Biochemist: A tryptophan sits among lysines and arginines in the largely helical site on this winged helix-turn-helix domain-containing protein from Pseudomonas, and the binder is a nanobody.

The target sequence is MSIPDFQSVMRPVLEAVRDGVAIPLGALRECIADVFQLTEDERKERLPSGHQTVINNRVGWSRTYLNKAGLLTIPNKGMVQITDRGRHALASGLARICCGLAQAVSRIC

The starting nanobody is QVQLQESGGGLVQAGGSLRLSCAASGSISIIEGMGWYRQAPGKQREFVAISLGEMTMYAGSVKGRFTISRDNAKNTVYLQMNSLEPEDTAVYYCNVDDEDGEYWGQGTQVTVSA

The predicted pose of the binder on its target:
């Protein structure tokens, strides 16, 4: 598997939290890496800056984007939880959660 | 503990320019996004601009007039506001997203006189 872009991780991120249980960002990151079956080398690949791994960066961006779009909430420091809107986005059956769905209620996209 | 310090607000005539700055300091994990919101008296806080990863986004009402930029080495976001209009009068709030959640500044007043 190649390392997915942040658009490709958005639906898997929502699916990982679809039951409504709040989970830590670190647990979400491991879950997404497992979903894409990343190798040890892919999990360790770092951004050019060296500050963060590519996969952790993309999951973090996806979490933040989905939060700004109203599909996730951050109920406590470092936590992620799905909203009712996030559940509706999953039910729409889109293979990829994109700016078009979020735009009606979000100022992002 | 993350602290946000906004600066650059003030009074300006219509058609003028201001540059807002917001520096994040303290115990900062990796910053994912930095942006600006505003709130006029009697109105709800509204989105202005955000820098999230490699993306920038603007509210329609400021697109073409405002430019967001950031200096990741200084954990600082800027908002260059040109062609200011009286409708831009508001308290401008810095918003920062890191791995732990989001943070808000105390706000800086921008007043645009006719």

Numbering runs sequentially along each chain, without an antibody scheme. What kind of evidence is there?

Structural biologist: All structures and binding effects here are computed, and none is measured. Each variant is compared with the parent sequence, meaning the best nanobody so far.

Biochemist: What does Asp97→Tyr do in the nanobody's CDR3?

Structural biologist: It is predicted to weaken binding. Asp97 lies against target Thr64 and forms a salt bridge with target Lys68. Tyrosine gives up that negative charge, a plausible cause, though the variant has no reliable binding pose to inspect.

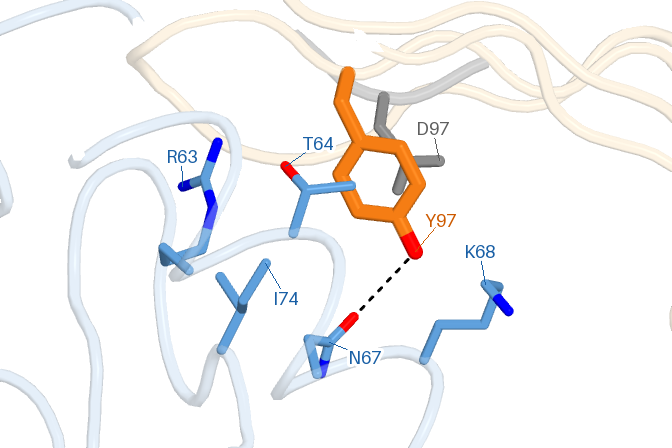
Asp97→Tyr near target Thr64, Asn67 and Lys68, with the old side chain gray, the new one orange and target residues blue. In every panel, a dashed line is a polar contact in that particular model; the text goes by what most predictions agree on, which may be fewer bonds.

Biochemist: And Leu52→Arg, in CDR2?

Structural biologist: That gives a predicted loss. Leucine rests against the target's Thr64 and Tyr65, while the arginine variant cannot be placed with confidence. A long, charged side chain may be a poor match for that aromatic surface.

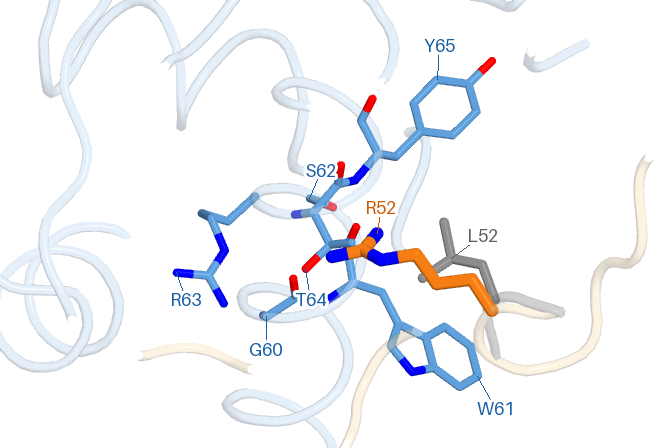
Leu52→Arg, overlaid on the parent pose, with target Trp61, Thr64 and Tyr65.

Biochemist: How does Glu32→His fare in CDR1?

Structural biologist: It is predicted to boost binding greatly, and becomes the parent sequence. Glutamate touches target Gly60, pairs with Arg63 and hydrogen-bonds to Thr64. Histidine gives up the salt bridge but keeps the hydrogen bond, and lies against Gly60, Trp61 and Thr64. A flat, polar ring seems to suit this surface. The pose also shifts: nanobody Ile50 reaches target Val105 and nanobody Asp97 nestles against Lys68, while nanobody Leu52 and Met55 leave target Thr64 and Phe6, respectively.

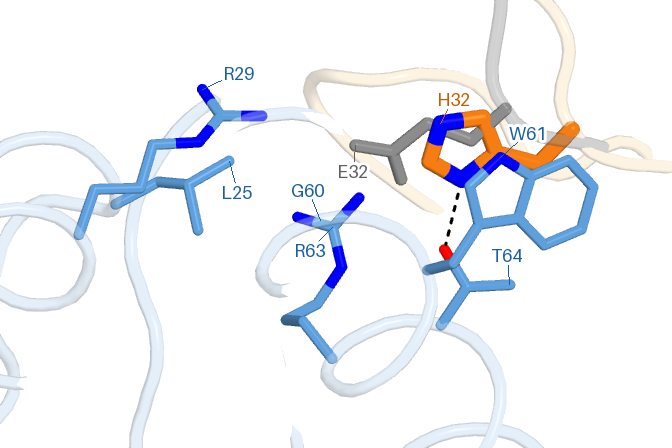
Glu32→His beside target Gly60, Trp61, Arg63 and Thr64.

Biochemist: What about His32→Asn + Asp100→Glu, in CDR1 and CDR3?

Structural biologist: The pair brings a large predicted loss. Asn32 still touches target Gly60 and Trp61 but lets go of Thr64. Glu100 keeps the backbone hydrogen bond to target Gly78 and stays against Lys77, yet lacks aspartate's salt bridge to that lysine. Either substitution could be responsible.

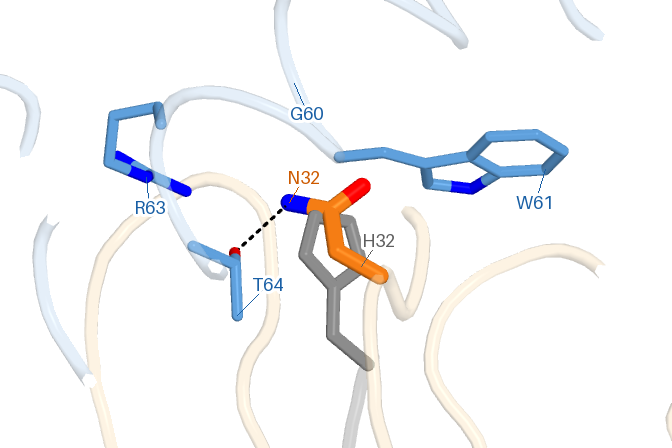
His32→Asn with target Gly60, Trp61, Arg63 and Thr64.

Biochemist: What happens with Glu99→Arg in CDR3?

Structural biologist: This is predicted to diminish binding sharply. Glu99 forms a salt bridge with target Arg29, a hydrogen bond with Gln52 and a backbone hydrogen bond with Arg63. No dependable pose emerges for the variant, but a positive charge would presumably be repelled by those arginines.

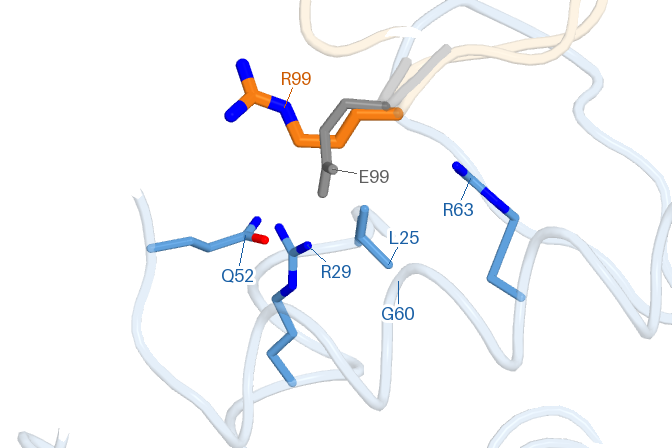
Glu99→Arg, overlaid on the parent pose, near target Arg29, Gln52 and Arg63.

Biochemist: And Leu52→Asn?

Structural biologist: A large predicted loss follows, and the docking is uncertain. In the current parent, Leu52 sits among the target's Trp61, Tyr65 and Leu101. Asparagine is similar in size but polar, so, like arginine, it probably suits this hydrophobic patch poorly.

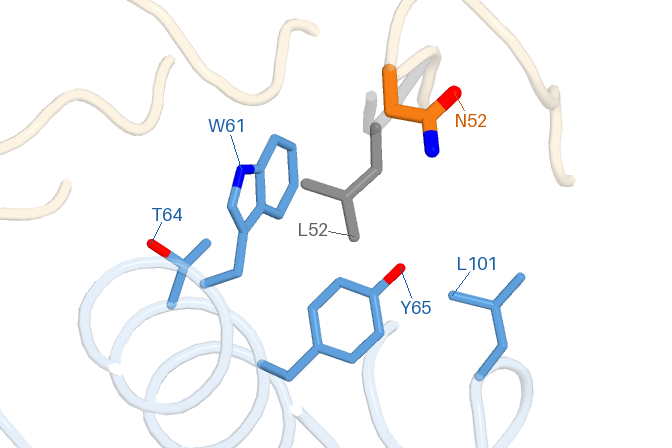
Leu52→Asn, overlaid on the parent pose, among target Trp61, Tyr65 and Leu101.

Biochemist: What does Asp100→Pro do?

Structural biologist: It is predicted to weaken binding severely, with no trustworthy pose. Asp100 pairs with target Lys77 and makes a backbone-to-backbone hydrogen bond with Gly78. Proline removes the charge, lacks an amide hydrogen and restricts the loop's shape, any of which could matter.

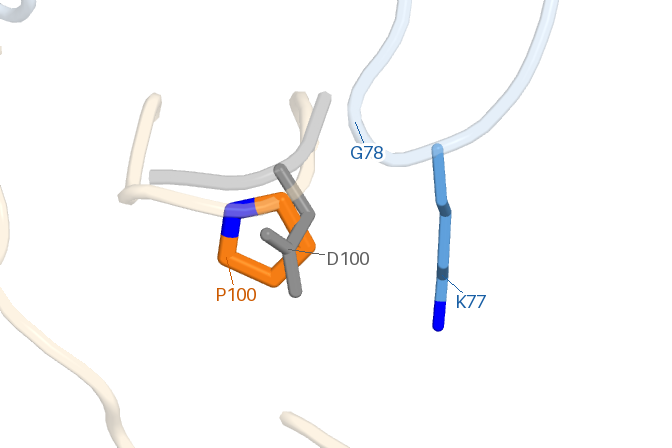
Asp100→Pro beside target Lys77 and Gly78.

Biochemist: How about Asp97→Lys?

Structural biologist: The predicted loss is large. Aspartate's salt bridge to target Lys68 would give way to two positive charges facing each other. Repulsion is only an inference, since the variant's placement is unresolved.

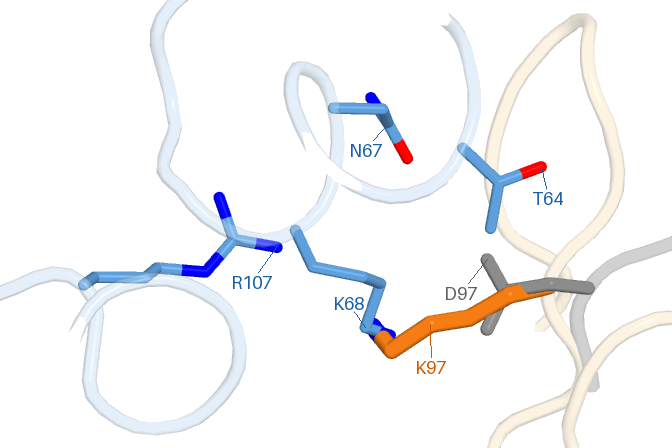
Asp97→Lys, overlaid on the parent pose, near target Thr64, Asn67 and Lys68.

Biochemist: What comes of Ile28→Leu + Met57→His, in CDR1 and CDR2?

Structural biologist: Together they are predicted to strengthen binding greatly, and both pass into the parent sequence. Neither residue at position 28 makes lasting contact with the target. His57 keeps methionine's contacts with target Leu101 and Ala102 but loses Val105. Elsewhere, nanobody Ser27 gains backbone and side-chain hydrogen bonds to target Lys77, and nanobody Ile50 meets Leu101. The benefit may be indirect, and neither substitution can be credited alone.

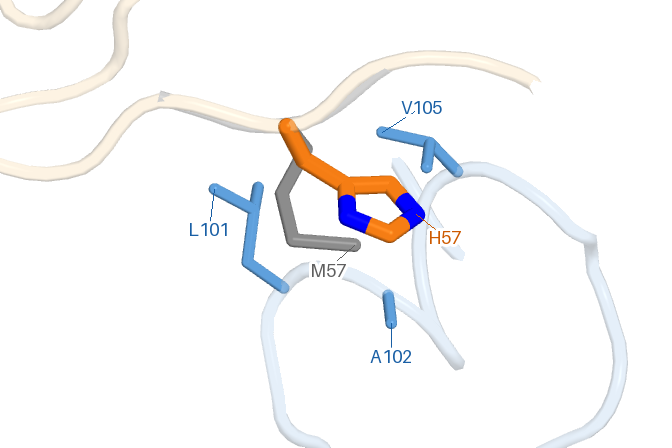
Met57→His with target Leu101, Ala102 and Val105.

Biochemist: And Asp100→Ile?

Structural biologist: Predicted binding is essentially unchanged, so the parent keeps aspartate. Like Asp100 in this parent, isoleucine leans on target Lys77 and holds the backbone bond to Gly78, and it adds a backbone hydrogen bond to Arg63. The charge looks dispensable here, which suggests that proline's problem lies in the backbone.

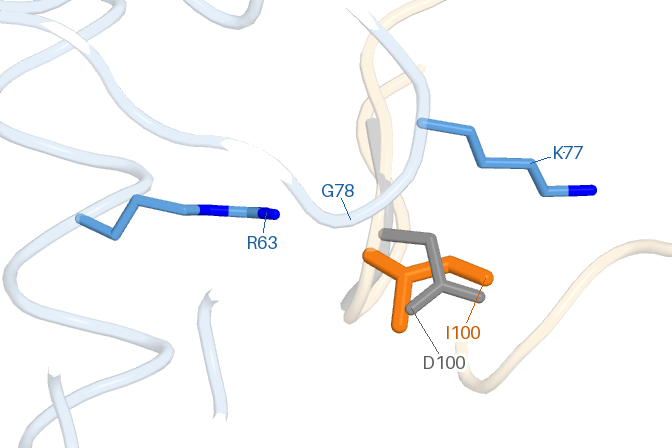
Asp100→Ile near target Arg63, Lys77 and Gly78.

Biochemist: What about Ile30→Thr + Glu99→Asn, in CDR1 and CDR3?

Structural biologist: They are predicted to diminish binding. Ile30 has no persistent target contact, and threonine only grazes target His51 and Gln52. Asn99 trades glutamate's salt bridge and hydrogen bonds for a backbone hydrogen bond to target Arg29. Nanobody Asp100 takes over the pairing with Arg29 but leaves Lys77. That rearrangement may compensate incompletely, although the threonine's share is unknown.

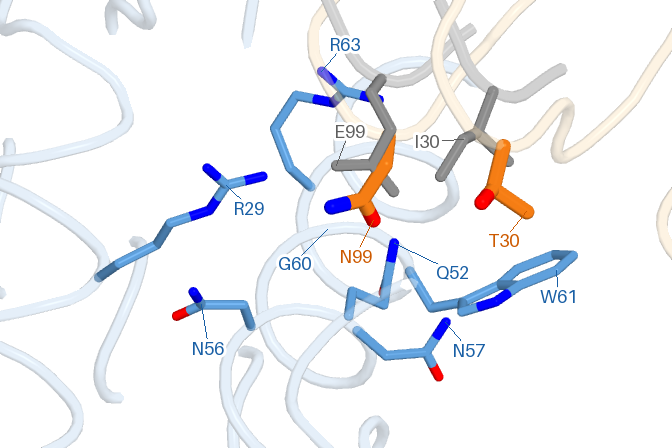
Ile30→Thr + Glu99→Asn with target Arg29, Gln52 and Arg63.

Biochemist: How does Leu52→Trp + Glu99→Leu turn out?

Structural biologist: It shows a large predicted loss and no credible pose. Tryptophan may be too bulky for leucine's place among target Trp61, Tyr65 and Leu101, while Leu99 cannot pair with target Arg29. The two effects cannot be separated.

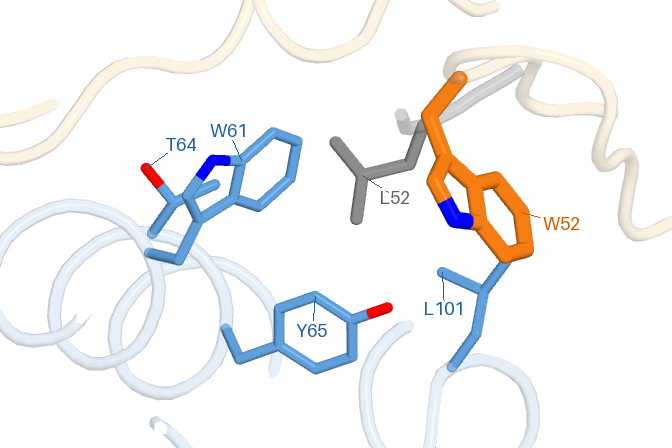
Leu52→Trp, overlaid on the parent pose, with target Trp61, Tyr65 and Leu101.

Biochemist: And Asp97→His?

Structural biologist: Histidine here is predicted to weaken binding greatly, and the complex cannot be modelled reliably. Like tyrosine and lysine, it is larger than aspartate and offers target Lys68 no negative charge, so both size and charge could contribute.

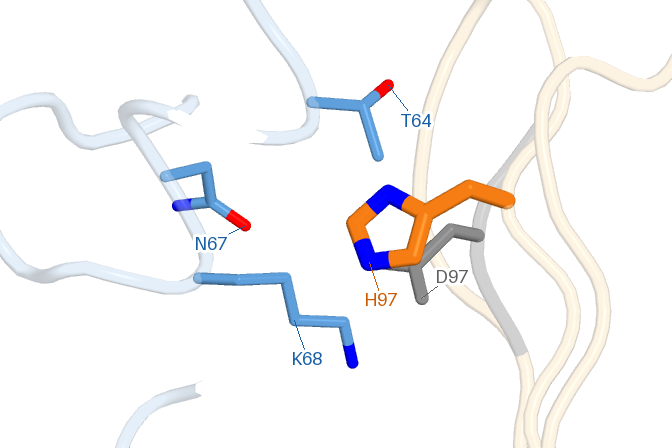
Asp97→His beside target Thr64, Asn67 and Lys68.

Biochemist: What is the effect of His32→Asn + Tyr103→Leu, in CDR1 and CDR3?

Structural biologist: The result is a predicted loss. Asn32 retains target Trp61 but loses Gly60 and Thr64. Tyr103 only brushes target Lys77, and leucine makes no stable contact. Nanobody Ser27 also loses its bonds to Lys77, though nanobody Asp100 gains a salt bridge there. Both Asn32 variants lack the Thr64 hydrogen bond, which is suggestive, but each carries another substitution.

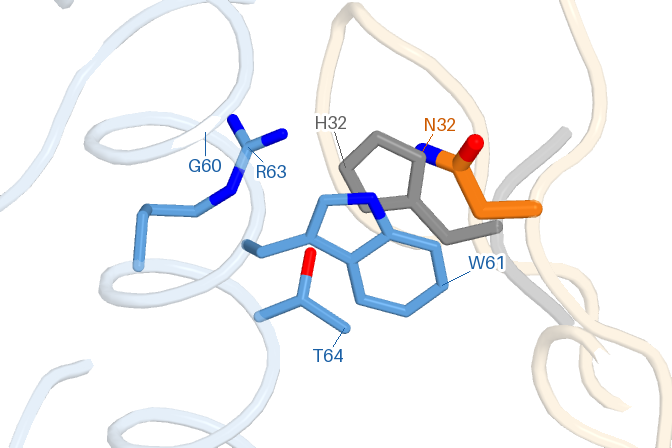
His32→Asn near target Gly60, Trp61 and Thr64.

Biochemist: What about Met55→Gly + His57→Phe, both in CDR2?

Structural biologist: These are predicted to diminish binding markedly. Met55 rests on target Leu101, whereas glycine, with no side chain, just skims Trp61. Phe57 keeps Leu101 but loses histidine's contact with Ala102, and nanobody Ser27 again releases target Lys77. Thinner coverage of the hydrophobic patch is one possible explanation.

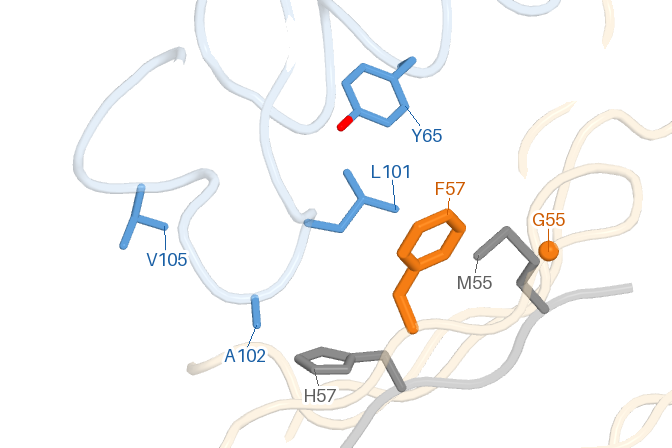
Met55→Gly + His57→Phe with target Tyr65, Leu101, Ala102 and Val105.

Biochemist: And His32→Glu + Asp97→Met?

Structural biologist: That combination carries a large predicted loss. Glu32 recovers its salt bridge to target Arg63 but gives up Trp61, reversing the earlier favorable substitution. Met97 spreads across target Thr64, Asn67, Lys68 and Ile74 without aspartate's salt bridge. Broader contact apparently fails to make up for what the pair removes.

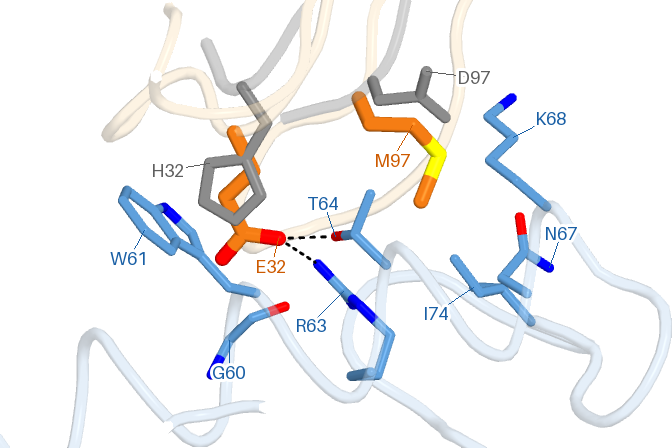
His32→Glu + Asp97→Met among target Trp61, Arg63, Thr64, Lys68 and Ile74.

Biochemist: Which design comes out best overall?

Structural biologist: The one carrying Ile28→Leu + Glu32→His + Met57→His, with a large predicted gain over the start and a confidently modelled interface.

Its sequence is QVQLQESGGGLVQAGGSLRLSCAASGSLSIIHGMGWYRQAPGKQREFVAISLGEMTHYAGSVKGRFTISRDNAKNTVYLQMNSLEPEDTAVYYCNVDDEDGEYWGQGTQVTVSA

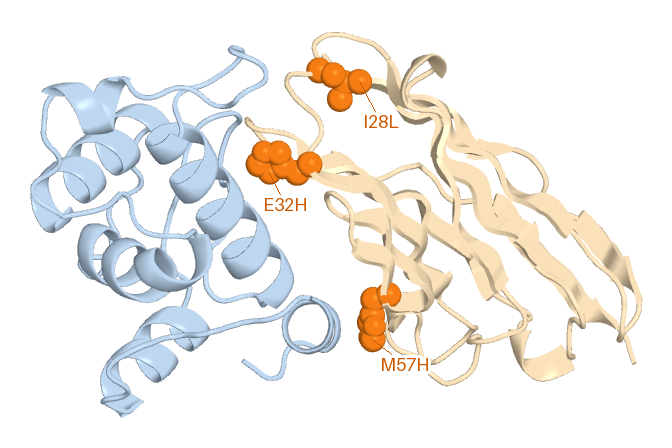
The whole final complex, with the target pale blue, the nanobody pale orange and side chains that differ from the start as orange spheres.

Biochemist: So what does this target want from a binder?

Structural biologist: The predictions favor histidine at nanobody position 32, lying against target Trp61 and hydrogen-bonding to Thr64. They favor acidic CDR3 side chains facing the target's positive charges: Asp97 at Lys68, supported by nanobody Asn95 and Glu102, and Glu99 at Arg29. Position 100 accepts aspartate or isoleucine, both keeping the backbone bond to target Gly78.

They also favor a medium-sized hydrophobic residue, Leu52, among target Trp61, Tyr65 and Leu101, with nanobody Phe47, Ile50, Met55 and His57 covering the patch around target Leu101 and Val105. His57 is supported only together with Leu28, a pairing that brings nanobody Ser27 onto target Lys77.

On these predictions, avoid removing or reversing the charge at nanobody positions 97 and 99, putting polar or charged residues at 52, placing proline at 100, or giving up the histidine at 32.